Substitutions in an antibody Fv modeled against a viral DNA packaging protein

The target, the DNA packaging protein of Barbavirus barba19A or possibly one domain of it: MNENKIQIISQLKEIANEYGLTFSSSDDDQFVYFRKHEVGVCDPAFLVTINYDVCKAYIGALNKSIDLHQINDCVRLLCEVIA

The starting Fv, with heavy chain (HC) and light chain (LC) each numbered sequentially: VH: EVQLVQSGAEVKKPGASVKVSCKASGYTFTNYIMYWVRQAPGQGLEWIGEIWPVILKANFNEKFKSRATLTVDTSTSTAYLELSSLRSEDTAVYYCAREGPDEYWGQGTLVTVSS VL: DIQMTQSPSSLSASVGDRVTITCKASQNIYSSLAWFQQKPGKAPKGLIRSASSLQSGVPSRFSGSGSGTDFTLTISSLQPEDFATYYCQQYLWDPYTFGQGTKVEIK

The predicted pose of the binder on its target:
Amino acid sequence: MNENKIQIISQLKEIANEYGLTFSSSDDDQFVYFRKHEVGVCDPAFLVTINYDVCKAYIGALNKSIDLHQINDCVRLLCEVIA
Amino acid sequence: EVQLVQSGAEVKKPGASVKVSCKASGYTFTNYIMYWVRQAPGQGLEWIGEIWPVILKANFNEKFKSRATLTVDTSTSTAYLELSSLRSEDTAVYYCAREGPDEYWGQGTLVTVSS
Amino acid sequence: DIQMTQSPSSLSASVGDRVTITCKASQNIYSSLAWFQQKPGKAPKGLIRSASSLQSGVPSRFSGSGSGTDFTLTISSLQPEDFATYYCQQYLWDPYTFGQGTKVEIK
Repeated sequence: MNENKIQIISQLKEIANEYGLTFSSSDDDQFVYFRKHEVGVCDPAFLVTINYDVCKAYIGALNKSIDLHQINDCVRLLCEVIA
Repeated sequence: EVQLVQSGAEVKKPGASVKVSCKASGYTFTNYIMYWVRQAPGQGLEWIGEIWPVILKANFNEKFKSRATLTVDTSTSTAYLELSSLRSEDTAVYYCAREGPDEYWGQGTLVTVSS
Repeated sequence: DIQMTQSPSSLSASVGDRVTITCKASQNIYSSLAWFQQKPGKAPKGLIRSASSLQSGVPSRFSGSGSGTDFTLTISSLQPEDFATYYCQQYLWDPYTFGQGTKVEIK
């Protein structure tokens, strides 16, 4: 089990909640989804692909990638860009 | 041992296209990200873009976005850079690099654009 | 785009000298900074990633420091094989950008 992966997922969940976003992930956690909490509307999901060996995320809606090597600061930056 | 082996030097005329290959070995190709950099003679390094082989998605320096295409063939563990509408200022050595905790670079491919 | 500015553009030093190269980012890049060495006619070689983590096989005389916007590469005792051009690169946010390079010449 990748301990780095468990830590990254946990931090993504915490920061997503701070920004009012719902977090979900695929079975292998390679694909993660962020959604806004809006009443009565099915909000678009932001698809993010995470490479745990390189510690990077690809943000599909922006067609850009971000380094997650400094996990606390980079996870916060990722959520600020999405929110 | 990780190795990135690039295709040989190319001589092109302005307006043509070039396709540079980068064959990877010694690691699981889809677990890592490949990026491309060029270096004009006597100049510094310029990032062209990257490709995520697992999702087949690429992103680019805006300067190259309209002319560059990044692809992979996962069955042969090979990445490709195609650059179209070549101009003389595209004369450079083109490198592939595998991003990770340790970085590995190809040997470079000289592309010369002259009339 | 994040601009990376290196100082100095070139320097001359003797074998055994301590050499310091600086790199400044136009905005906070945390510690998402790499250093590369390039010798004439050769591909760049990764030295340091994450501002301070030596890559495999890199001699311990190389060290990196800094975070945020200001970063330093240090060669504690310059060797003849360290004659090269050195580049910093930010990889926090694409497009990845390089400093203009610092050429180190041995007297």

The site is built mainly from the target's strands. On one side, HC W52 and I55 cover a patch that includes target T49 and Y58, while HC E50 and E99 form salt bridges with target K56. On the other, CDR-L3 meets the strand running through target K64, S65 and D67. All structures here are computed, so every effect on binding is a prediction and not a measurement. Each step is compared with the current lead, initially the starting Fv.

Step 1 combines HC A58T with LC D94N, and the predicted change in binding is a large decrease. HC A58 only grazes target Y58, whereas LC D94 forms a salt bridge with target K64 and hydrogen bonds to K64 and S65. The variant cannot be placed reliably, so its contacts are unknown. Asparagine keeps aspartate's shape without its charge, a plausible cause, although the two substitutions are not separated.

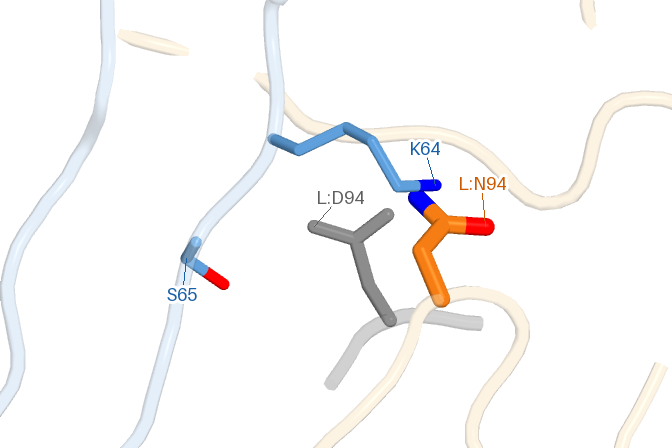
LC D94N laid onto the earlier pose near target K64 and S65, with the old side chain gray, the new one orange and target residues blue. Each close-up shows one of several predicted models, with close polar atoms joined by dashes; the discussion ignores those that don't recur across predictions.

With LC S32D and LC Y91E, in step 2, the binder is predicted to hold the target less firmly. Both original residues lie against target D67, and the serine hydrogen bonds to it. No dependable pose emerges. Two new carboxylates beside an aspartate probably repel it, but either could be responsible.

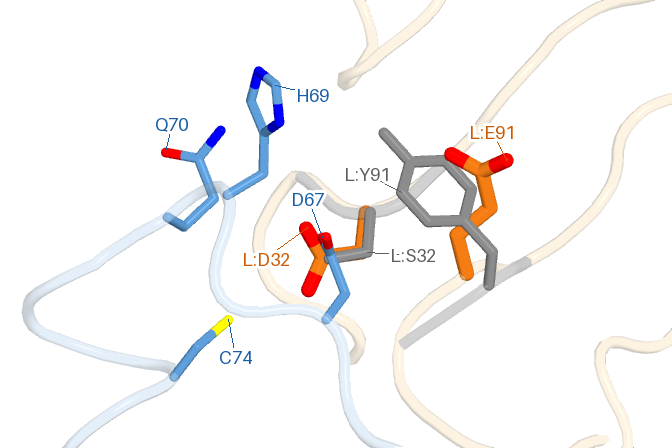
LC S32D and Y91E laid onto the earlier pose, with target D67, H69, Q70 and C74.

Step 3, HC N31F with HC I55V, gives a large predicted loss of affinity. HC N31 hydrogen bonds through its backbone to target N51, and HC I55 rests on target F31, T49 and Y58. The variant's placement is uncertain. Valine may cover that largely aromatic patch less well, or phenylalanine may suit its polar surroundings poorly.

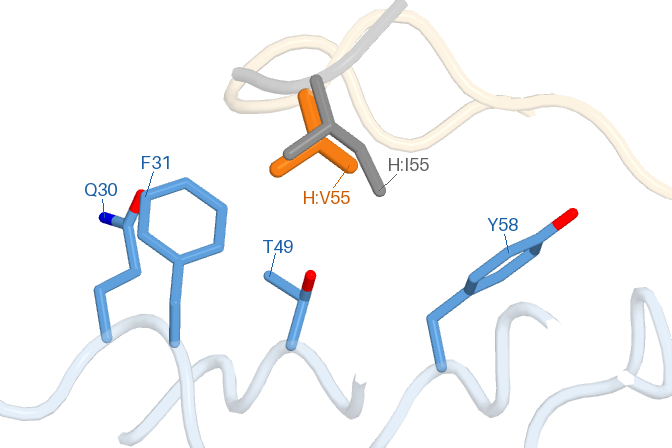
HC I55V laid onto the earlier pose, with target Q30, F31, T49 and Y58.

Step 4 introduces HC N31K and HC E99D, and predicted affinity goes up. The lysine keeps the backbone bond to target N51 and adds a salt bridge to target D53, in a loop. The shorter acid at HC 99 stops packing against target K56 but retains its salt bridge there and its contact with V54. LC Y96 also gains a hydrogen bond to target S65. Better charge pairing may contribute, though neither substitution can be credited alone. Both pass into the current lead.

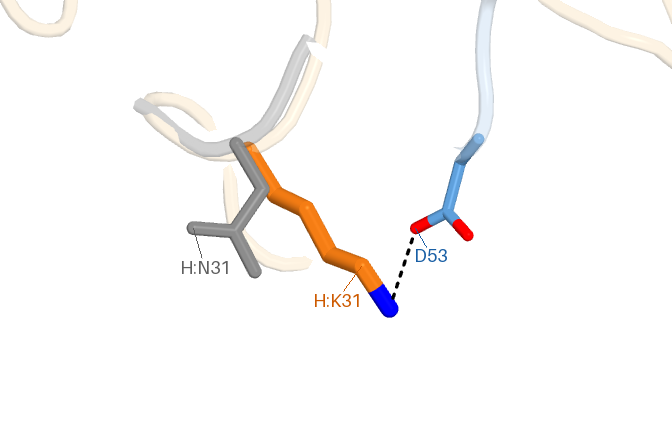
HC N31K beside target D53, with the old binder laid onto the new pose.

Following LC Y91L, in step 5, computed binding is enhanced. The tyrosine lies against target D67, while the leucine hardly reaches it. Nearby, LC D94 gains a backbone-to-backbone hydrogen bond with target S65. The smaller side chain may let CDR-L3 settle more closely along the target strand, so giving up a contact need not be a cost. This substitution joins the current lead.

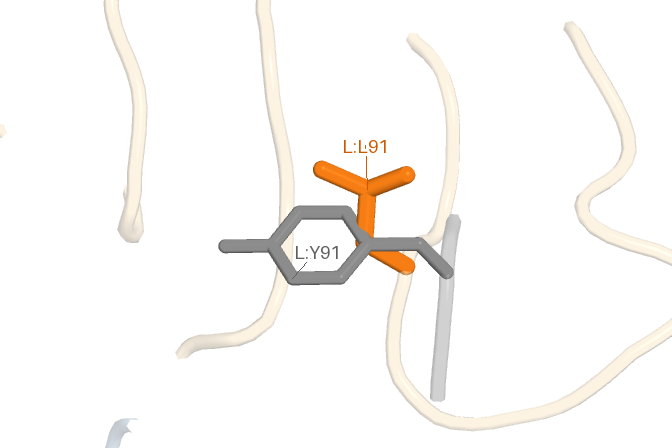
LC Y91L, with the old binder laid onto the new pose and no target residue close enough to draw.

For step 6, HC D99E with LC D94N, the predicted change is a steep fall in binding. The two aspartates pair with target K56 and K64, respectively, and the variant has no trustworthy pose. Because glutamate at HC 99 already pairs with K56 in the starting Fv, suspicion falls mainly on the charge removed from LC 94.

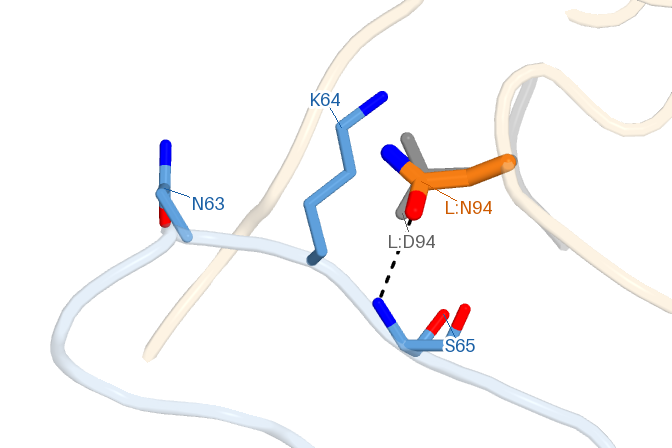
LC D94N with target N63, K64 and S65.

With HC I33L, in step 7, the binder is expected to hold the target far less firmly. The isoleucine sits against target V54 and K56, and the leucine variant cannot be positioned with confidence. These side chains are nonpolar isomers, which suggests that the position of the branch matters here and that hydrophobicity is not enough.

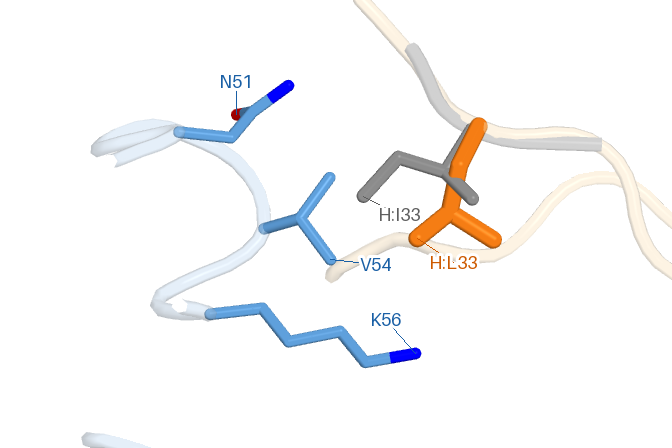
HC I33L laid onto the earlier pose, with target N51, V54 and K56.

Step 8, LC D94Q alone, brings a large predicted loss of affinity, and no reliable pose. Glutamine can form hydrogen bonds, but it is longer than aspartate and cannot make the salt bridge to target K64. This isolates the position's importance and, with the asparagine variants, points to a need for negative charge.

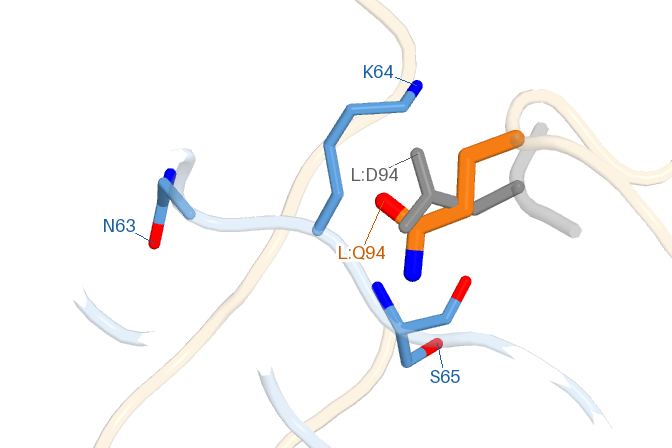
LC D94Q laid onto the earlier pose, with target N63, K64 and S65.

Step 9 pairs HC K31Y with LC D94W, and predicted affinity is sharply down. Aromatic rings replace the charged partners of target D53 and K64, and the binding arrangement becomes uncertain. Another neutral residue at LC 94 could account for this, so the effect of the tyrosine remains unknown.

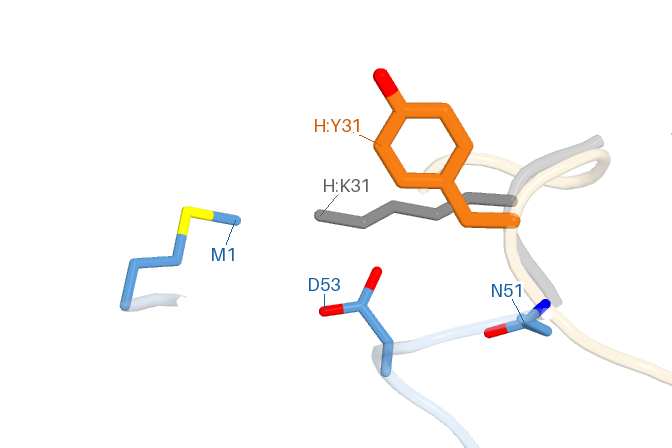
HC K31Y laid onto the earlier pose, with target M1, N51 and D53.

Following LC L92Y, in step 10, modeled binding is reduced. The tyrosine preserves leucine's backbone hydrogen bond with target D67 and adds contact with Q70, in a helix, while HC W52 picks up target S65. However, LC D94 loses its backbone-to-backbone bond with S65. The bulky ring may shift CDR-L3 enough to outweigh the extra packing.

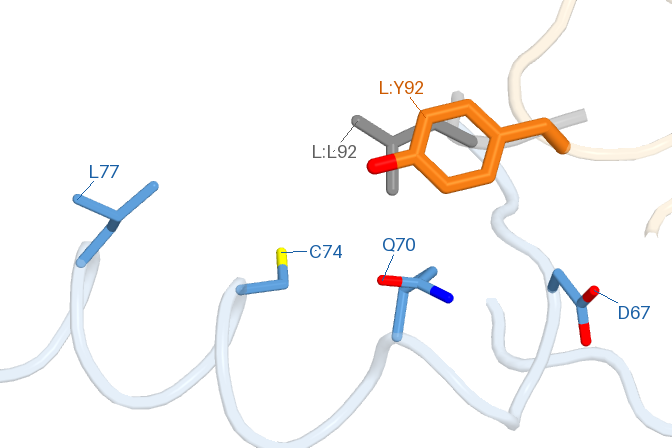
LC L92Y with target D67, Q70, C74 and L77.

In step 11, the predicted change for HC G100E with LC L92I is a large decrease in binding. The glycine only brushes target V54, the leucine makes the backbone bond with target D67, and the variant yields no credible pose. A side chain at HC 100 could crowd the interface, or branching close to the backbone at LC 92 could disturb that bond.

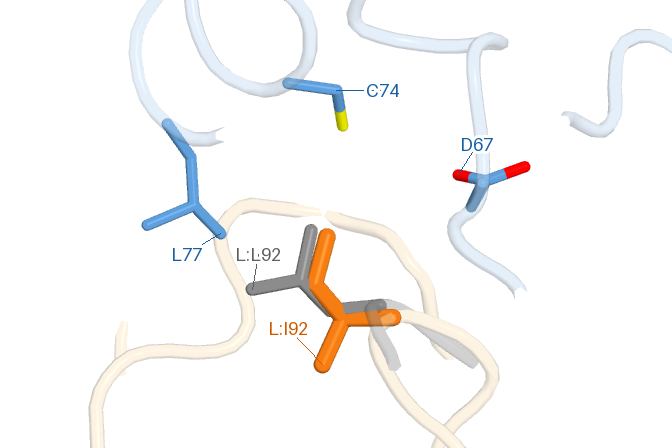
LC L92I with target D67, C74 and L77.

With LC L92N, in step 12, the binder is predicted to hold the target much less firmly. The backbone bond with target D67 survives, the asparagine adds a hydrogen bond to target H69, and LC Y30 also gains contact with H69. These contacts do not explain the decline. Taken with the tyrosine result, it suggests that leucine's particular shape and nonpolar character suit this position.

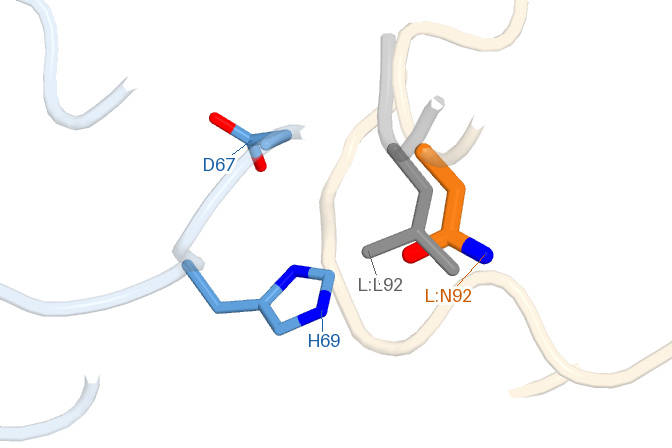
LC L92N near target D67 and H69, with the old binder laid onto the new pose.

Step 13, HC D99Y, produces a large predicted loss of affinity. The aspartate touches target V54 and pairs with K56, whereas the tyrosine variant has no well-defined placement. Both acids tried here form that salt bridge, so a large neutral ring probably fails to satisfy the lysine and may also crowd it.

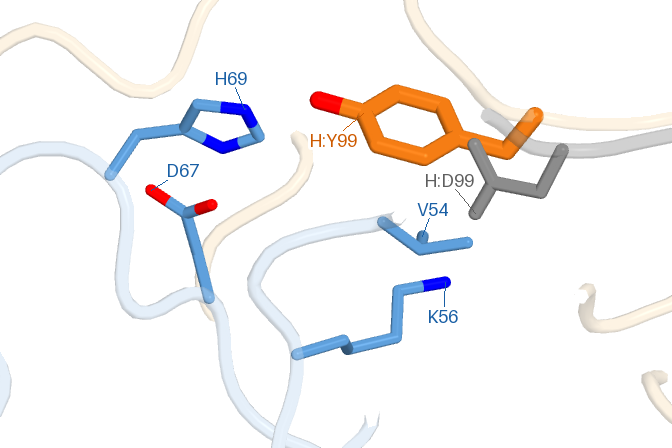
HC D99Y laid onto the earlier pose, with target V54, K56, D67 and H69.

Step 14 combines HC I55H with HC A58T, and predicted affinity is far down, with the pose left in doubt. Histidine puts a polar ring where isoleucine covers target F31, T49 and Y58. Threonine enlarges an alanine that just skims target Y58 and N63. Either could disrupt the fit of CDR-H2, and neither is tested alone.

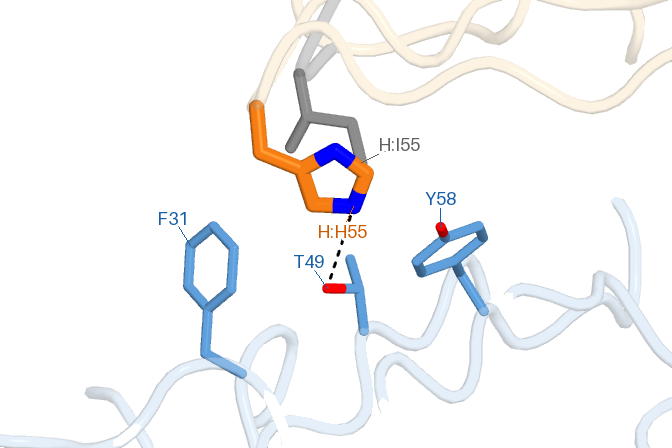
HC I55H with target F31, T49 and Y58.

Following HC G100I, in step 15, computed binding is greatly reduced. Glycine makes only slight contact with target V54, yet the isoleucine variant cannot be placed reliably. As the glutamate variant also fares badly, this position may have little room, or CDR-H3 may need a backbone conformation that glycine allows.

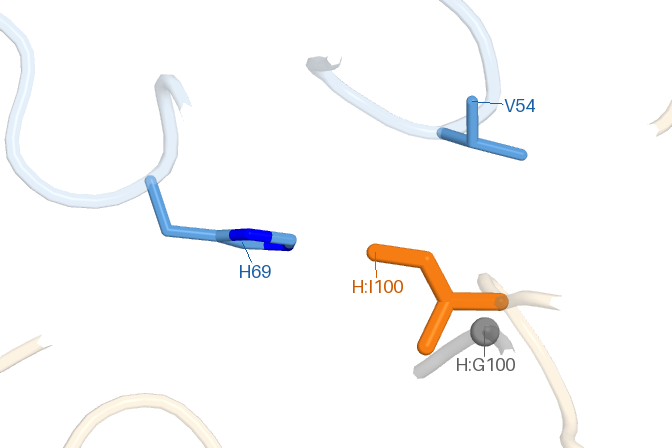
HC G100I laid onto the earlier pose, with target V54 and H69.

For HC P53I, in step 16, the predicted change in binding is an increase. Neither residue makes a consistent contact with the target. The neighboring HC W52 gains contact with target S65, while HC K31 loses its salt bridge to target D53 and HC I33 leaves target K56. The contacts do not clearly explain the gain, although replacing proline may let CDR-H2 adjust its shape. The variant becomes the current lead.

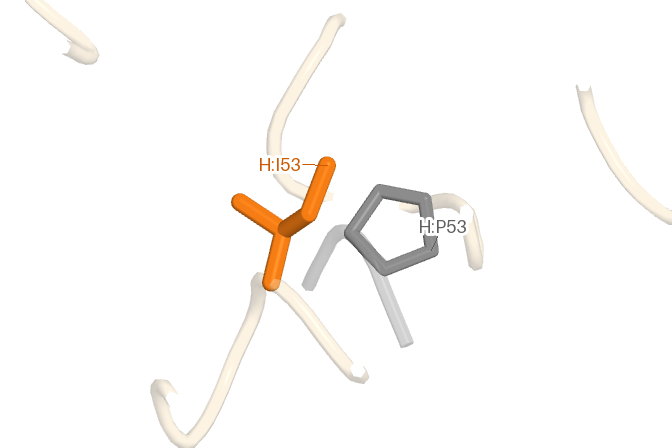
HC P53I, with no target residue close enough to draw.

The best design overall carries HC N31K, P53I and E99D together with LC Y91L. It has a confidently modeled interface and is predicted to bind far better than the starting Fv.

Its sequence: VH: EVQLVQSGAEVKKPGASVKVSCKASGYTFTKYIMYWVRQAPGQGLEWIGEIWIVILKANFNEKFKSRATLTVDTSTSTAYLELSSLRSEDTAVYYCARDGPDEYWGQGTLVTVSS VL: DIQMTQSPSSLSASVGDRVTITCKASQNIYSSLAWFQQKPGKAPKGLIRSASSLQSGVPSRFSGSGSGTDFTLTISSLQPEDFATYYCQQLLWDPYTFGQGTKVEIK

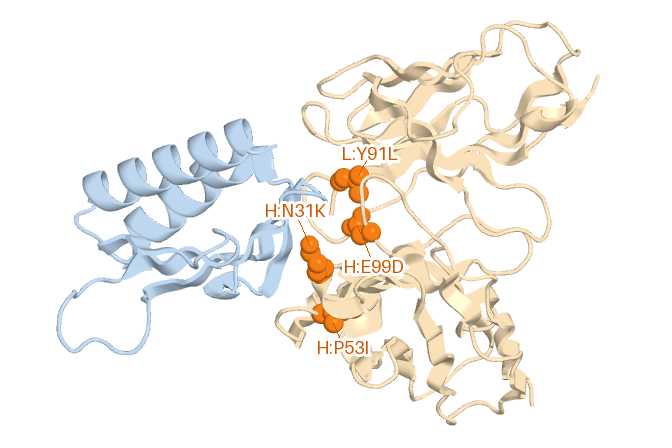
The whole final complex, with the target pale blue, the binder pale orange and side chains that differ from the start as orange spheres.

For this target, the predictions favor acidic partners for two lysines: HC E50 and D99 for target K56, and LC D94 for target K64. They favor CDR-L3 lying along the strand from target K64 to D67, held by backbone bonds from LC L92 and D94 and supported by LC W93 and Y96, with leucine preferred over tyrosine at LC 91. The patch around target F31, T49 and Y58 is covered by aromatic and aliphatic side chains, HC W52 and I55, and target V54 suits isoleucine at HC 33. Isoleucine is favored over proline at HC 53. Lysine at HC 31 is accepted, but its salt bridge appears dispensable.

The predictions argue against neutral residues at LC 94, tyrosine at HC 99, leucine at HC 33, a bulky replacement for HC G100, and tyrosine or asparagine at LC 92. On evidence from paired substitutions only, they also discourage acids beside target D67 and changes to HC I55 or A58.